Side-chain swaps in a minibinder against a PTS system IIA component

The target is the PTS system IIA component, Glc family, from Bacillota.

Target sequence: MGIFKKKIEINCPIEGKVSPLEYCPDEVFSKGMTGEGVVIFPTGNIVYAPYDCKVEFIFESKHAIALKGSGIECLIHVGLDTNVLKGNGFKVFVEAGENVKQGDKLIEFDIMVLKKHHCIDATPFVFTNLNRRDITVDQYGMVDANIPFITIERK

Starting binder sequence: MTPEELKELLMKLMREVYKKVVKKNPGKEELERVFESFMKLMSEAKDHIEAIEAYQKFLAFMVAYGII

The predicted pose of the binder on its target:
Amino acid sequence: MGIFKKKIEINCPIEGKVSPLEYCPDEVFSKGMTGEGVVIFPTGNIVYAPYDCKVEFIFESKHAIALKGSGIECLIHVGLDTNVLKGNGFKVFVEAGENVKQGDKLIEFDIMVLKKHHCIDATPFVFTNLNRRDITVDQYGMVDANIPFITIERK
Amino acid sequence: MTPEELKELLMKLMREVYKKVVKKNPGKEELERVFESFMKLMSEAKDHIEAIEAYQKFLAFMVAYGII
Repeated sequence: MGIFKKKIEINCPIEGKVSPLEYCPDEVFSKGMTGEGVVIFPTGNIVYAPYDCKVEFIFESKHAIALKGSGIECLIHVGLDTNVLKGNGFKVFVEAGENVKQGDKLIEFDIMVLKKHHCIDATPFVFTNLNRRDITVDQYGMVDANIPFITIERK
Repeated sequence: MTPEELKELLMKLMREVYKKVVKKNPGKEELERVFESFMKLMSEAKDHIEAIEAYQKFLAFMVAYGII
């Protein structure tokens, strides 16, 4: 009756090119210092909730969001060094503490603002707390938003 | 290394990282609260895995505030 081992399906939060995290041009991410994950080079401009979760934290500059649910925690960091934009080019549709469903719109960003200010658009998507679970990236390359692409399961 | 020894080491590293981030972000209010919450989270870690995960999350937040 529901005693099967559960897998958590993680949807791609942003349409783009999904690459191994070691390709992120920021050593803290690429060396895995923040946890396992991927880097996404966006072709879309909207960040969607990758799974059913709670918004744990929204950075003041609106460029990054921390999510918590199903015993795992993650961070989506739109572009690199984008905190310096101080919210320019970002719109947030949710509040800290809010429960969201997989596929809900979280952040909209303007890639042209990032380009104008010479920010790299590489977007780390990292699991900061896997709570003893294994992660498998099921798909690299071009992935549409809201398509399952990562599986998390108990070790 | 025991979990307590690891936590002590990681707390020292967290303070070093925090000092660098504060210099780049003198406006401090949110950053100070965030740092204190991570110090508490680390102090409450029960084993090596929880300590490492607390540190990983701390670094992710500090990178989001800028240079480390």

Every structure described here is predicted, and every change in binding is a computed estimate rather than a measurement.

1. The I67P mutant scores far below the starting design, which is the first incumbent. Binder Ile67 lies in the C-terminal loop and makes no lasting contact with the target, yet with proline there the binder cannot be placed reliably. Lost contacts do not explain this, although proline may restrict the backbone just beyond helix 3.

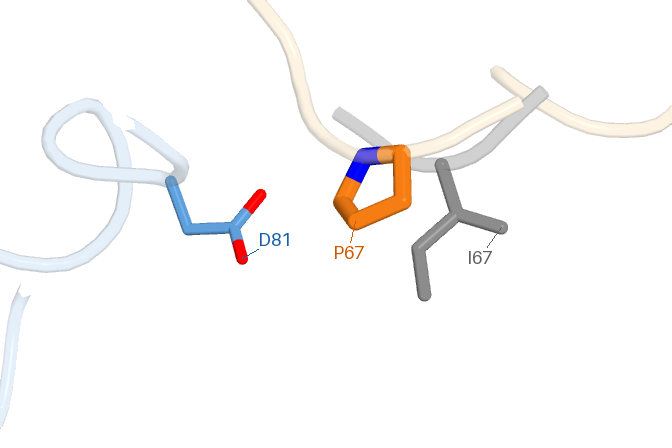
I67P is shown with target Asp81, with the old side chain in gray, the new one in orange and the target in blue. In every panel, a dashed line is a polar contact in that particular model; the text counts only contacts that most of the models share.

2. For A60E+A64S, the predicted effect is strongly negative. Both alanines sit on binder helix 3: Ala60 rests against target Thr34, while Ala64 touches target Phe59 and hydrogen-bonds through its backbone to target His63. The mutant has no well-defined binding mode. Larger, more polar side chains may fit poorly where the helix lies close to the target, but the two swaps cannot be judged separately.

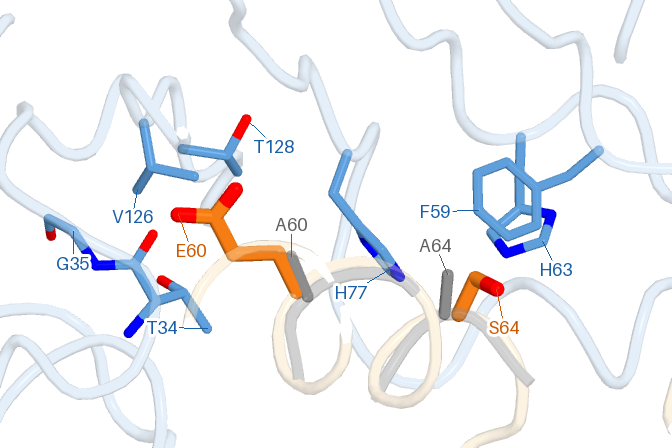
A60E+A64S is overlaid on the incumbent's pose, with target Thr34, Phe59, His63 and His77.

3. K57A+Y65E is expected to hurt badly. On binder helix 3, Lys57 forms salt bridges with target Glu56 and Glu73 and leans on target Thr128. Binder Tyr65 lies against target Phe59, with its backbone bonded to target Asn83. No reliable complex emerges for the mutant, perhaps because it gives up both a charge pairing and an aromatic contact.

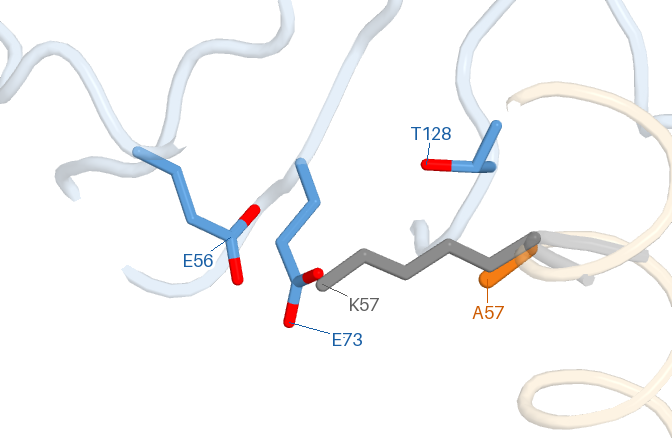
K57A is overlaid on the incumbent's pose, with target Glu56, Glu73 and Thr128.

4. A64F is predicted to be strongly deleterious. Binder Ala64 presents only a methyl group to target Phe59, and its backbone comes close enough to bond with target His63. With phenylalanine in its place, the binder's position becomes uncertain. This single swap suggests that the site has no room for a ring.

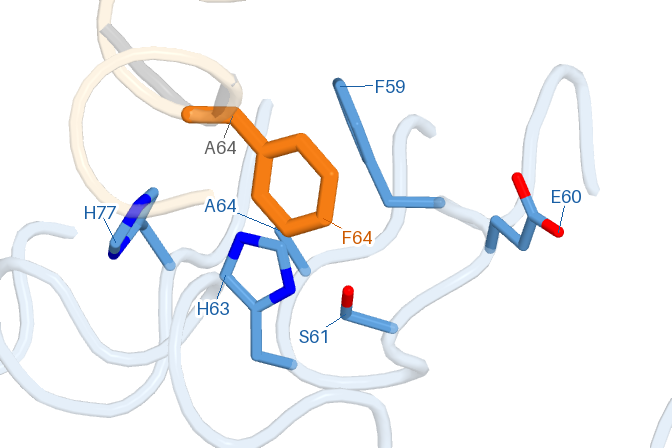
A64F appears in the incumbent's pose among target Phe59, Ser61, His63 and His77.

5. The F61K+A64E mutant scores far below the incumbent. Binder Phe61, on helix 3, occupies a hydrophobic patch formed by target Phe57, Phe59, Ala66 and Leu75, and binder Ala64 meets the same patch one turn later. The mutant yields no dependable complex. Both swaps bring charges to a nonpolar surface, where stripping away their water is probably costly.

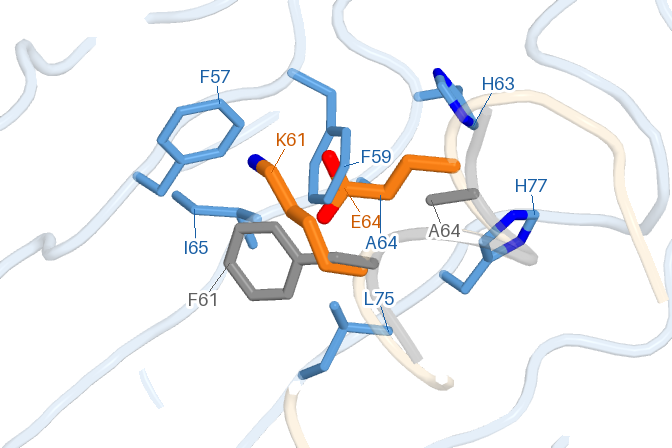
F61K+A64E is laid onto the incumbent's pose, with target Phe57, Phe59, His63 and Leu75.

6. Q56L+A60S has a large negative predicted effect. Gln56, on binder helix 3, lies against target loop residues Thr34 and Gly35, and binder Ala60 touches that same threonine. Leucine replaces a polar amide with a branched hydrocarbon, while serine adds a hydroxyl. Either could upset the fit against this loop, and the binder is left without a clear placement.

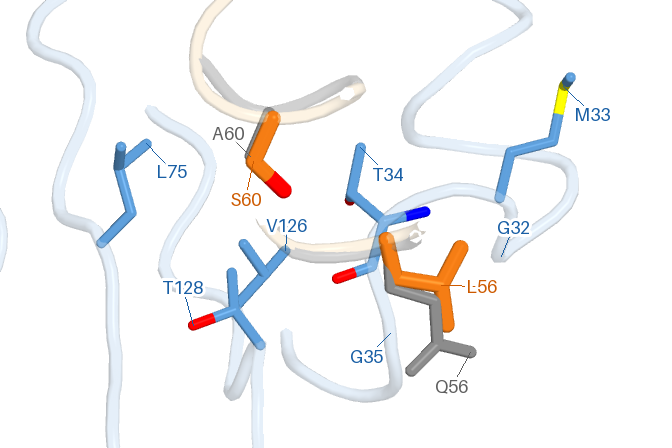
Q56L+A60S appears in the incumbent's pose beside target Met33, Thr34, Gly35 and Thr128.

7. Q56N+G66I is expected to hurt severely. Asparagine shortens the binder side chain that reaches target Thr34 and Gly35. Binder Gly66, in the loop after helix 3, only grazes target Asn83, but it may allow a backbone turn that isoleucine resists. The mutant's binding mode is too uncertain to distinguish these possibilities.

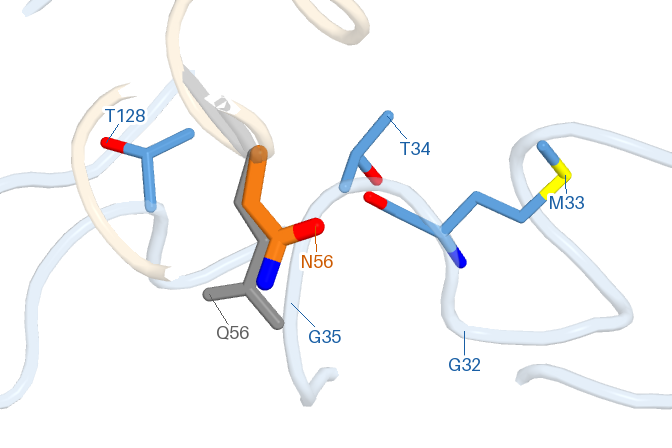
Q56N is overlaid on the incumbent's pose, with target Thr34, Gly35 and Thr128.

8. With A60M, the mutant scores far below the incumbent. The compact contact between binder Ala60 and target Thr34 gives way to a complex that cannot be modelled reliably. Methionine is also nonpolar, so size is the likelier problem, in keeping with the result for glutamate in mutant 2.

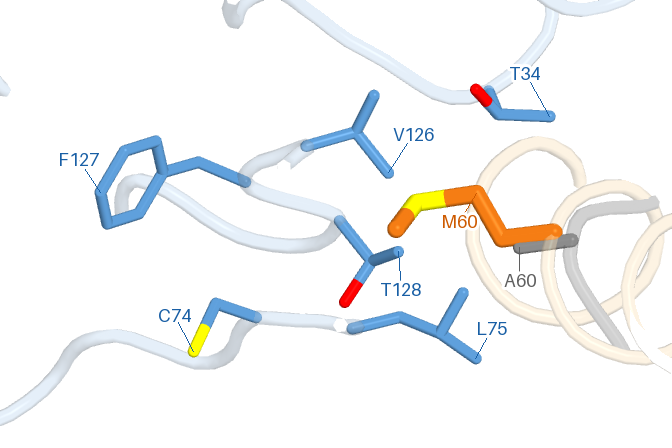
A60M is laid onto the incumbent's pose among target Thr34, Leu75, Val126 and Thr128.

9. The predicted effect of I49S+Q56D is strongly negative. Ile49, early in binder helix 3, rests on target Arg132, and binder Gln56 covers target Thr34 and Gly35. No convincing arrangement is found for the mutant. Serine offers less packing surface, and aspartate puts a charge beside an uncharged stretch of loop, so either swap could contribute.

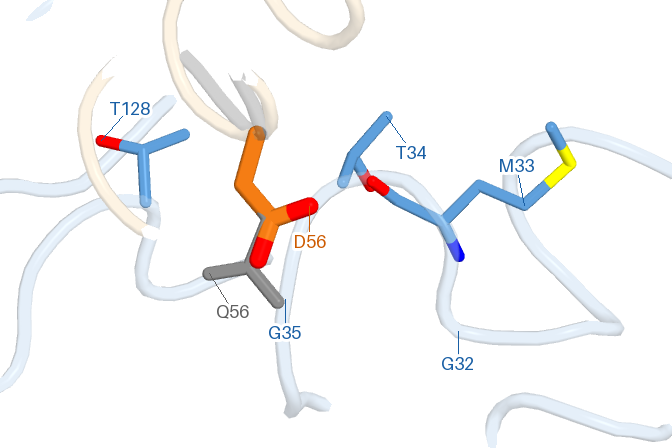
Q56D appears in the incumbent's pose with target Met33, Thr34 and Gly35.

10. K57M is predicted to be beneficial, and this mutant becomes the incumbent. Binder position 57 loses its salt bridges to target Glu56 and Glu73, but methionine packs against target Glu73 and keeps the contact with target Thr128. Binder Gln56 also gains a hydrogen bond to the backbone of that threonine. In this background, the packing and the added bond appear to outweigh the lost charge pairs.

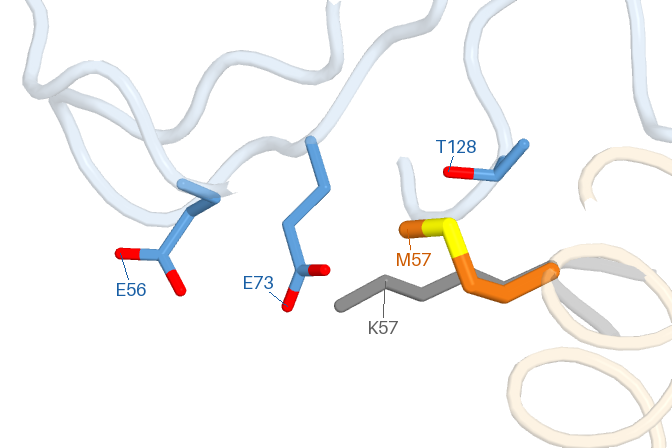
K57M is shown with target Glu56, Glu73 and Thr128.

11. The E53N+V63L mutant scores above the incumbent, and both helix 3 swaps are carried forward with K57M. Whereas binder Glu53 only rests against target Asn129 in the incumbent, Asn53 also hydrogen-bonds to it. Binder Leu63 keeps valine's partners, target Val28 and Phe29, and its longer side chain may fill that nonpolar site better. Neither swap is tested alone, so the gain belongs to the pair.

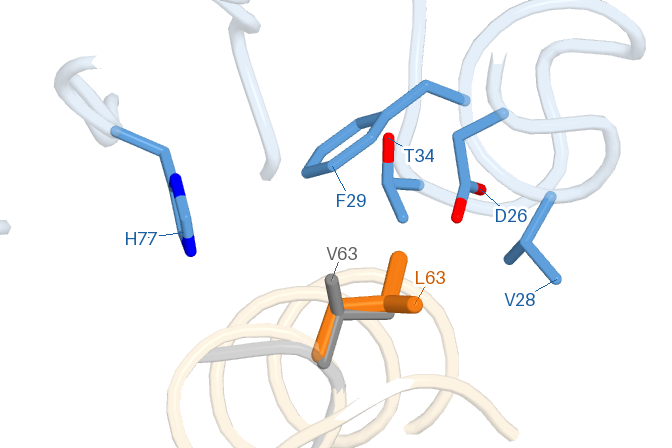
V63L is shown with target Asp26, Val28, Phe29, Thr34 and His77.

12. I49V+L63P is predicted to be highly deleterious. Valine trims the binder side chain that meets target Arg132, and proline replaces the leucine lying against target Val28 and Phe29. The binder no longer has a well-supported position. Proline lacks the backbone hydrogen that a helix uses for bonding and may distort helix 3, although I49V could also play a part.

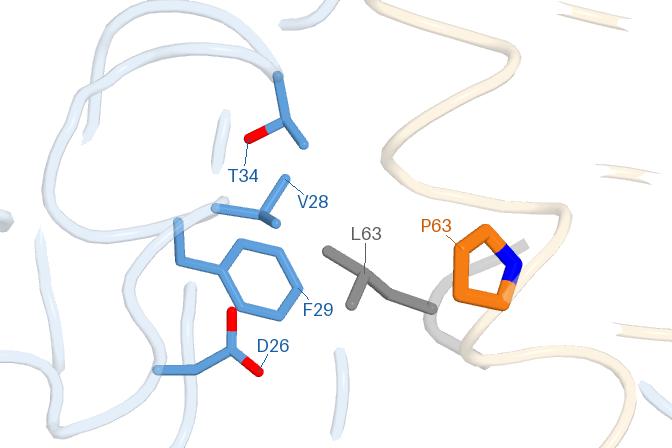
L63P is overlaid on the incumbent's pose, with target Val28, Phe29 and Thr34.

13. For Y65F+I68K, the predicted effect is large and negative. In the incumbent, binder Tyr65 contacts target Phe59, and the binder's last residue, Ile68, contacts target Val28. The mutant gives no trustworthy complex. Lysine may be a poor partner for the nonpolar valine, or the tyrosine hydroxyl may matter in a way the contacts do not reveal.

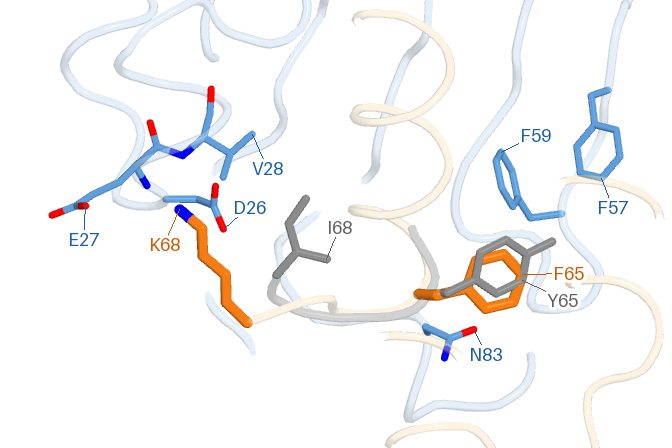
Y65F+I68K appears in the incumbent's pose with target Val28, Phe57, Phe59 and Asn83.

14. N53H+Y65I scores far below the incumbent. Histidine replaces the binder amide that bonds to target Asn129, and isoleucine replaces the ring that lies on target Phe59. A bulkier polar group and a branched aliphatic one may both match their sites less well, but the modelled complex is too uncertain to show which matters.

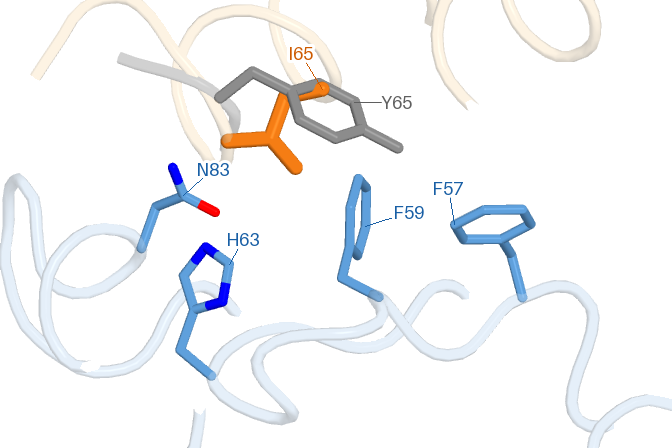
Y65I is laid onto the incumbent's pose, with target Phe57, Phe59, His63 and Asn83.

15. E30N+L63S is expected to hurt greatly. Glu30, on binder helix 2, touches target Phe57 and Glu60 and bonds to the latter's backbone, despite their like charges. Asparagine would remove that repulsion, yet the mutant has no reliable binding mode. Any relief may be outweighed by the loss of Glu30's contacts, or by placing a small polar serine against target Val28 and Phe29.

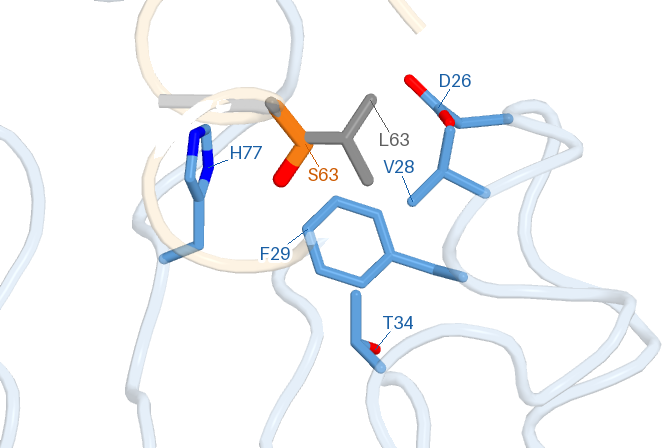
L63S is shown with target Val28, Phe29, Thr34 and His77.

16. V22R+M57K has a positive predicted effect, and the mutant takes over as incumbent. Binder Lys57 recovers its salt bridges with target Glu56 and Glu73 and still touches target Thr128. The backbone of binder Leu63 gains a hydrogen bond to target His77, while binder Gln56 loses its bond to the target Thr128 backbone. Position 22, on binder helix 1, has no persistent target contact as either valine or arginine. Because methionine scores above lysine in mutant 10, the salt bridges cannot simply be credited: Arg22 may act indirectly, or lysine may suit a background that now includes Asn53 and Leu63.

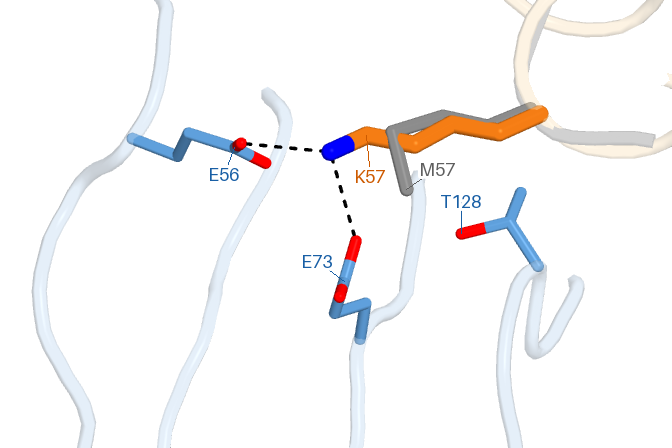
M57K is shown with target Glu56, Glu73 and Thr128.

17. The L63H+Y65F mutant scores far below the incumbent. Binder His63 still touches target Val28 and Phe29 and adds packing and a hydrogen bond with target Asp26, but the backbone bond to target His77 disappears. Binder Phe65 keeps target Phe59, reaches target Phe57 and bonds through its backbone to target Asn83. Meanwhile, binder Phe61 loses contact with target Leu75. The new contacts apparently do not make up for a more polar residue at position 63 and a less complete fit around Phe61.

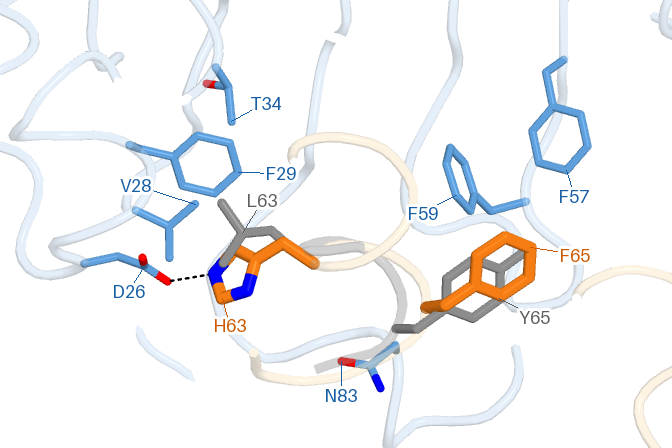
L63H+Y65F is shown with target Asp26, Val28, Phe29, Phe57, Phe59 and Asn83.

18. G66N is predicted to be deleterious. Binder Gly66 just brushes target Asp81, and asparagine makes only glancing contact with target Asp81 and Asn83. The losses lie nearby: binder Leu63 gives up its backbone bond to target His77, and binder Ile68 leaves target Val28. Glycine's flexibility may therefore help the end of the chain settle against the target.

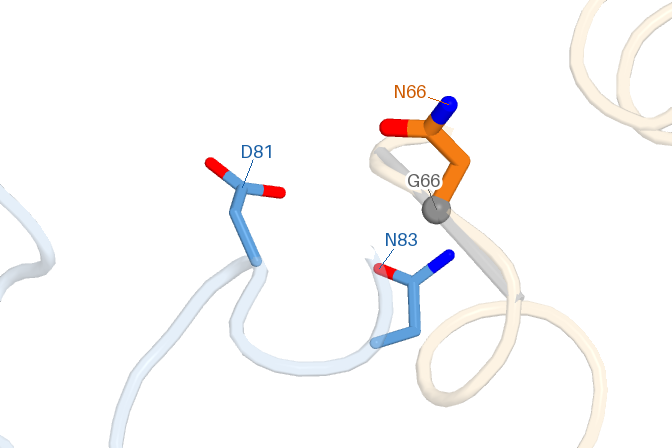
G66N is shown with target Asp81 and Asn83.

19. F61R is expected to hurt severely. The swap removes the binder ring seated among target Phe57, Phe59, Ala66 and Leu75, and no dependable complex remains. As with the lysine in mutant 5, a charged side chain seems ill suited to this hydrophobic patch, and here the effect can be assigned to position 61 alone.

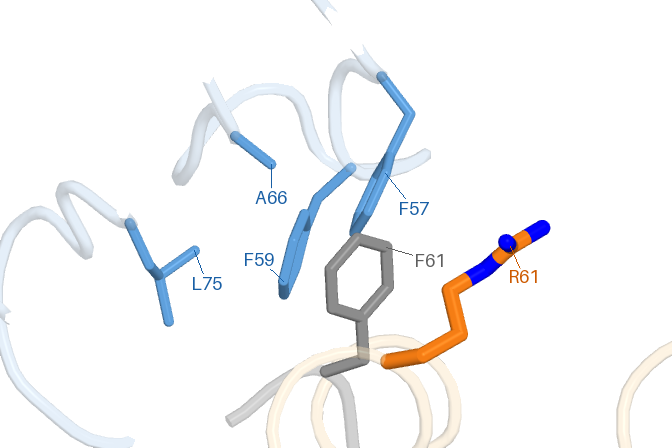
F61R is shown with target Phe57, Phe59, Ala66 and Leu75.

The best design overall is mutant 16, which scores far above the start and has a confidently predicted interface. It differs from the start by V22R+E53N+V63L, since position 57 returns to lysine.

Final binder sequence: MTPEELKELLMKLMREVYKKVRKKNPGKEELERVFESFMKLMSEAKDHIEAINAYQKFLAFMLAYGII

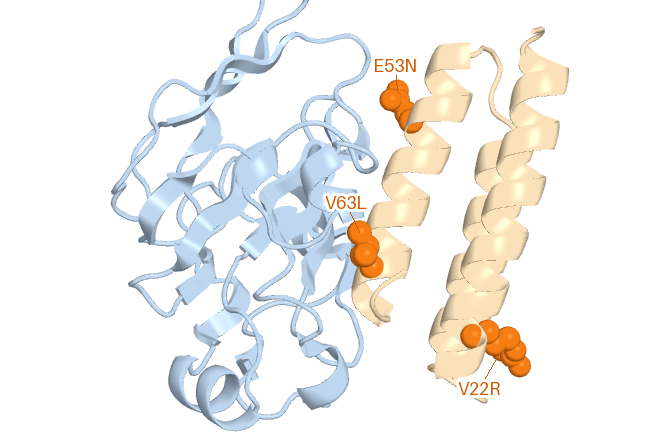
The whole final complex is shown with the target in pale blue, the binder in pale orange and the side chains that differ from the start as orange spheres.

The predictions favor a binder that lays helix 3 across the target's hydrophobic surface. Binder position 61 is best served by a nonpolar side chain such as phenylalanine, facing target Phe57, Phe59, Ala66 and Leu75. Beside it, small alanines are favored at positions 60 and 64. Leucine at 63 suits target Val28 and Phe29, and tyrosine at 65 suits target Phe59, though both preferences rest on paired swaps.

Around this core, the favored binder sets Asn53 against target Asn129 and Gln56 against target Thr34, again on evidence from pairs. Position 57 accepts lysine or methionine beside target Glu73 and Thr128, so a salt bridge there appears optional. At the edges, binder Lys28 and Asp47 pair with target Glu60 and Arg132, respectively, although neither binder position is varied.

The predictions most clearly disfavor positive charge at binder position 61, bulk at 60 or 64, and proline at 67, and they prefer glycine at 66. With less certainty, they also argue against proline or polar side chains at 63 and against replacing binder Gln56 or Tyr65.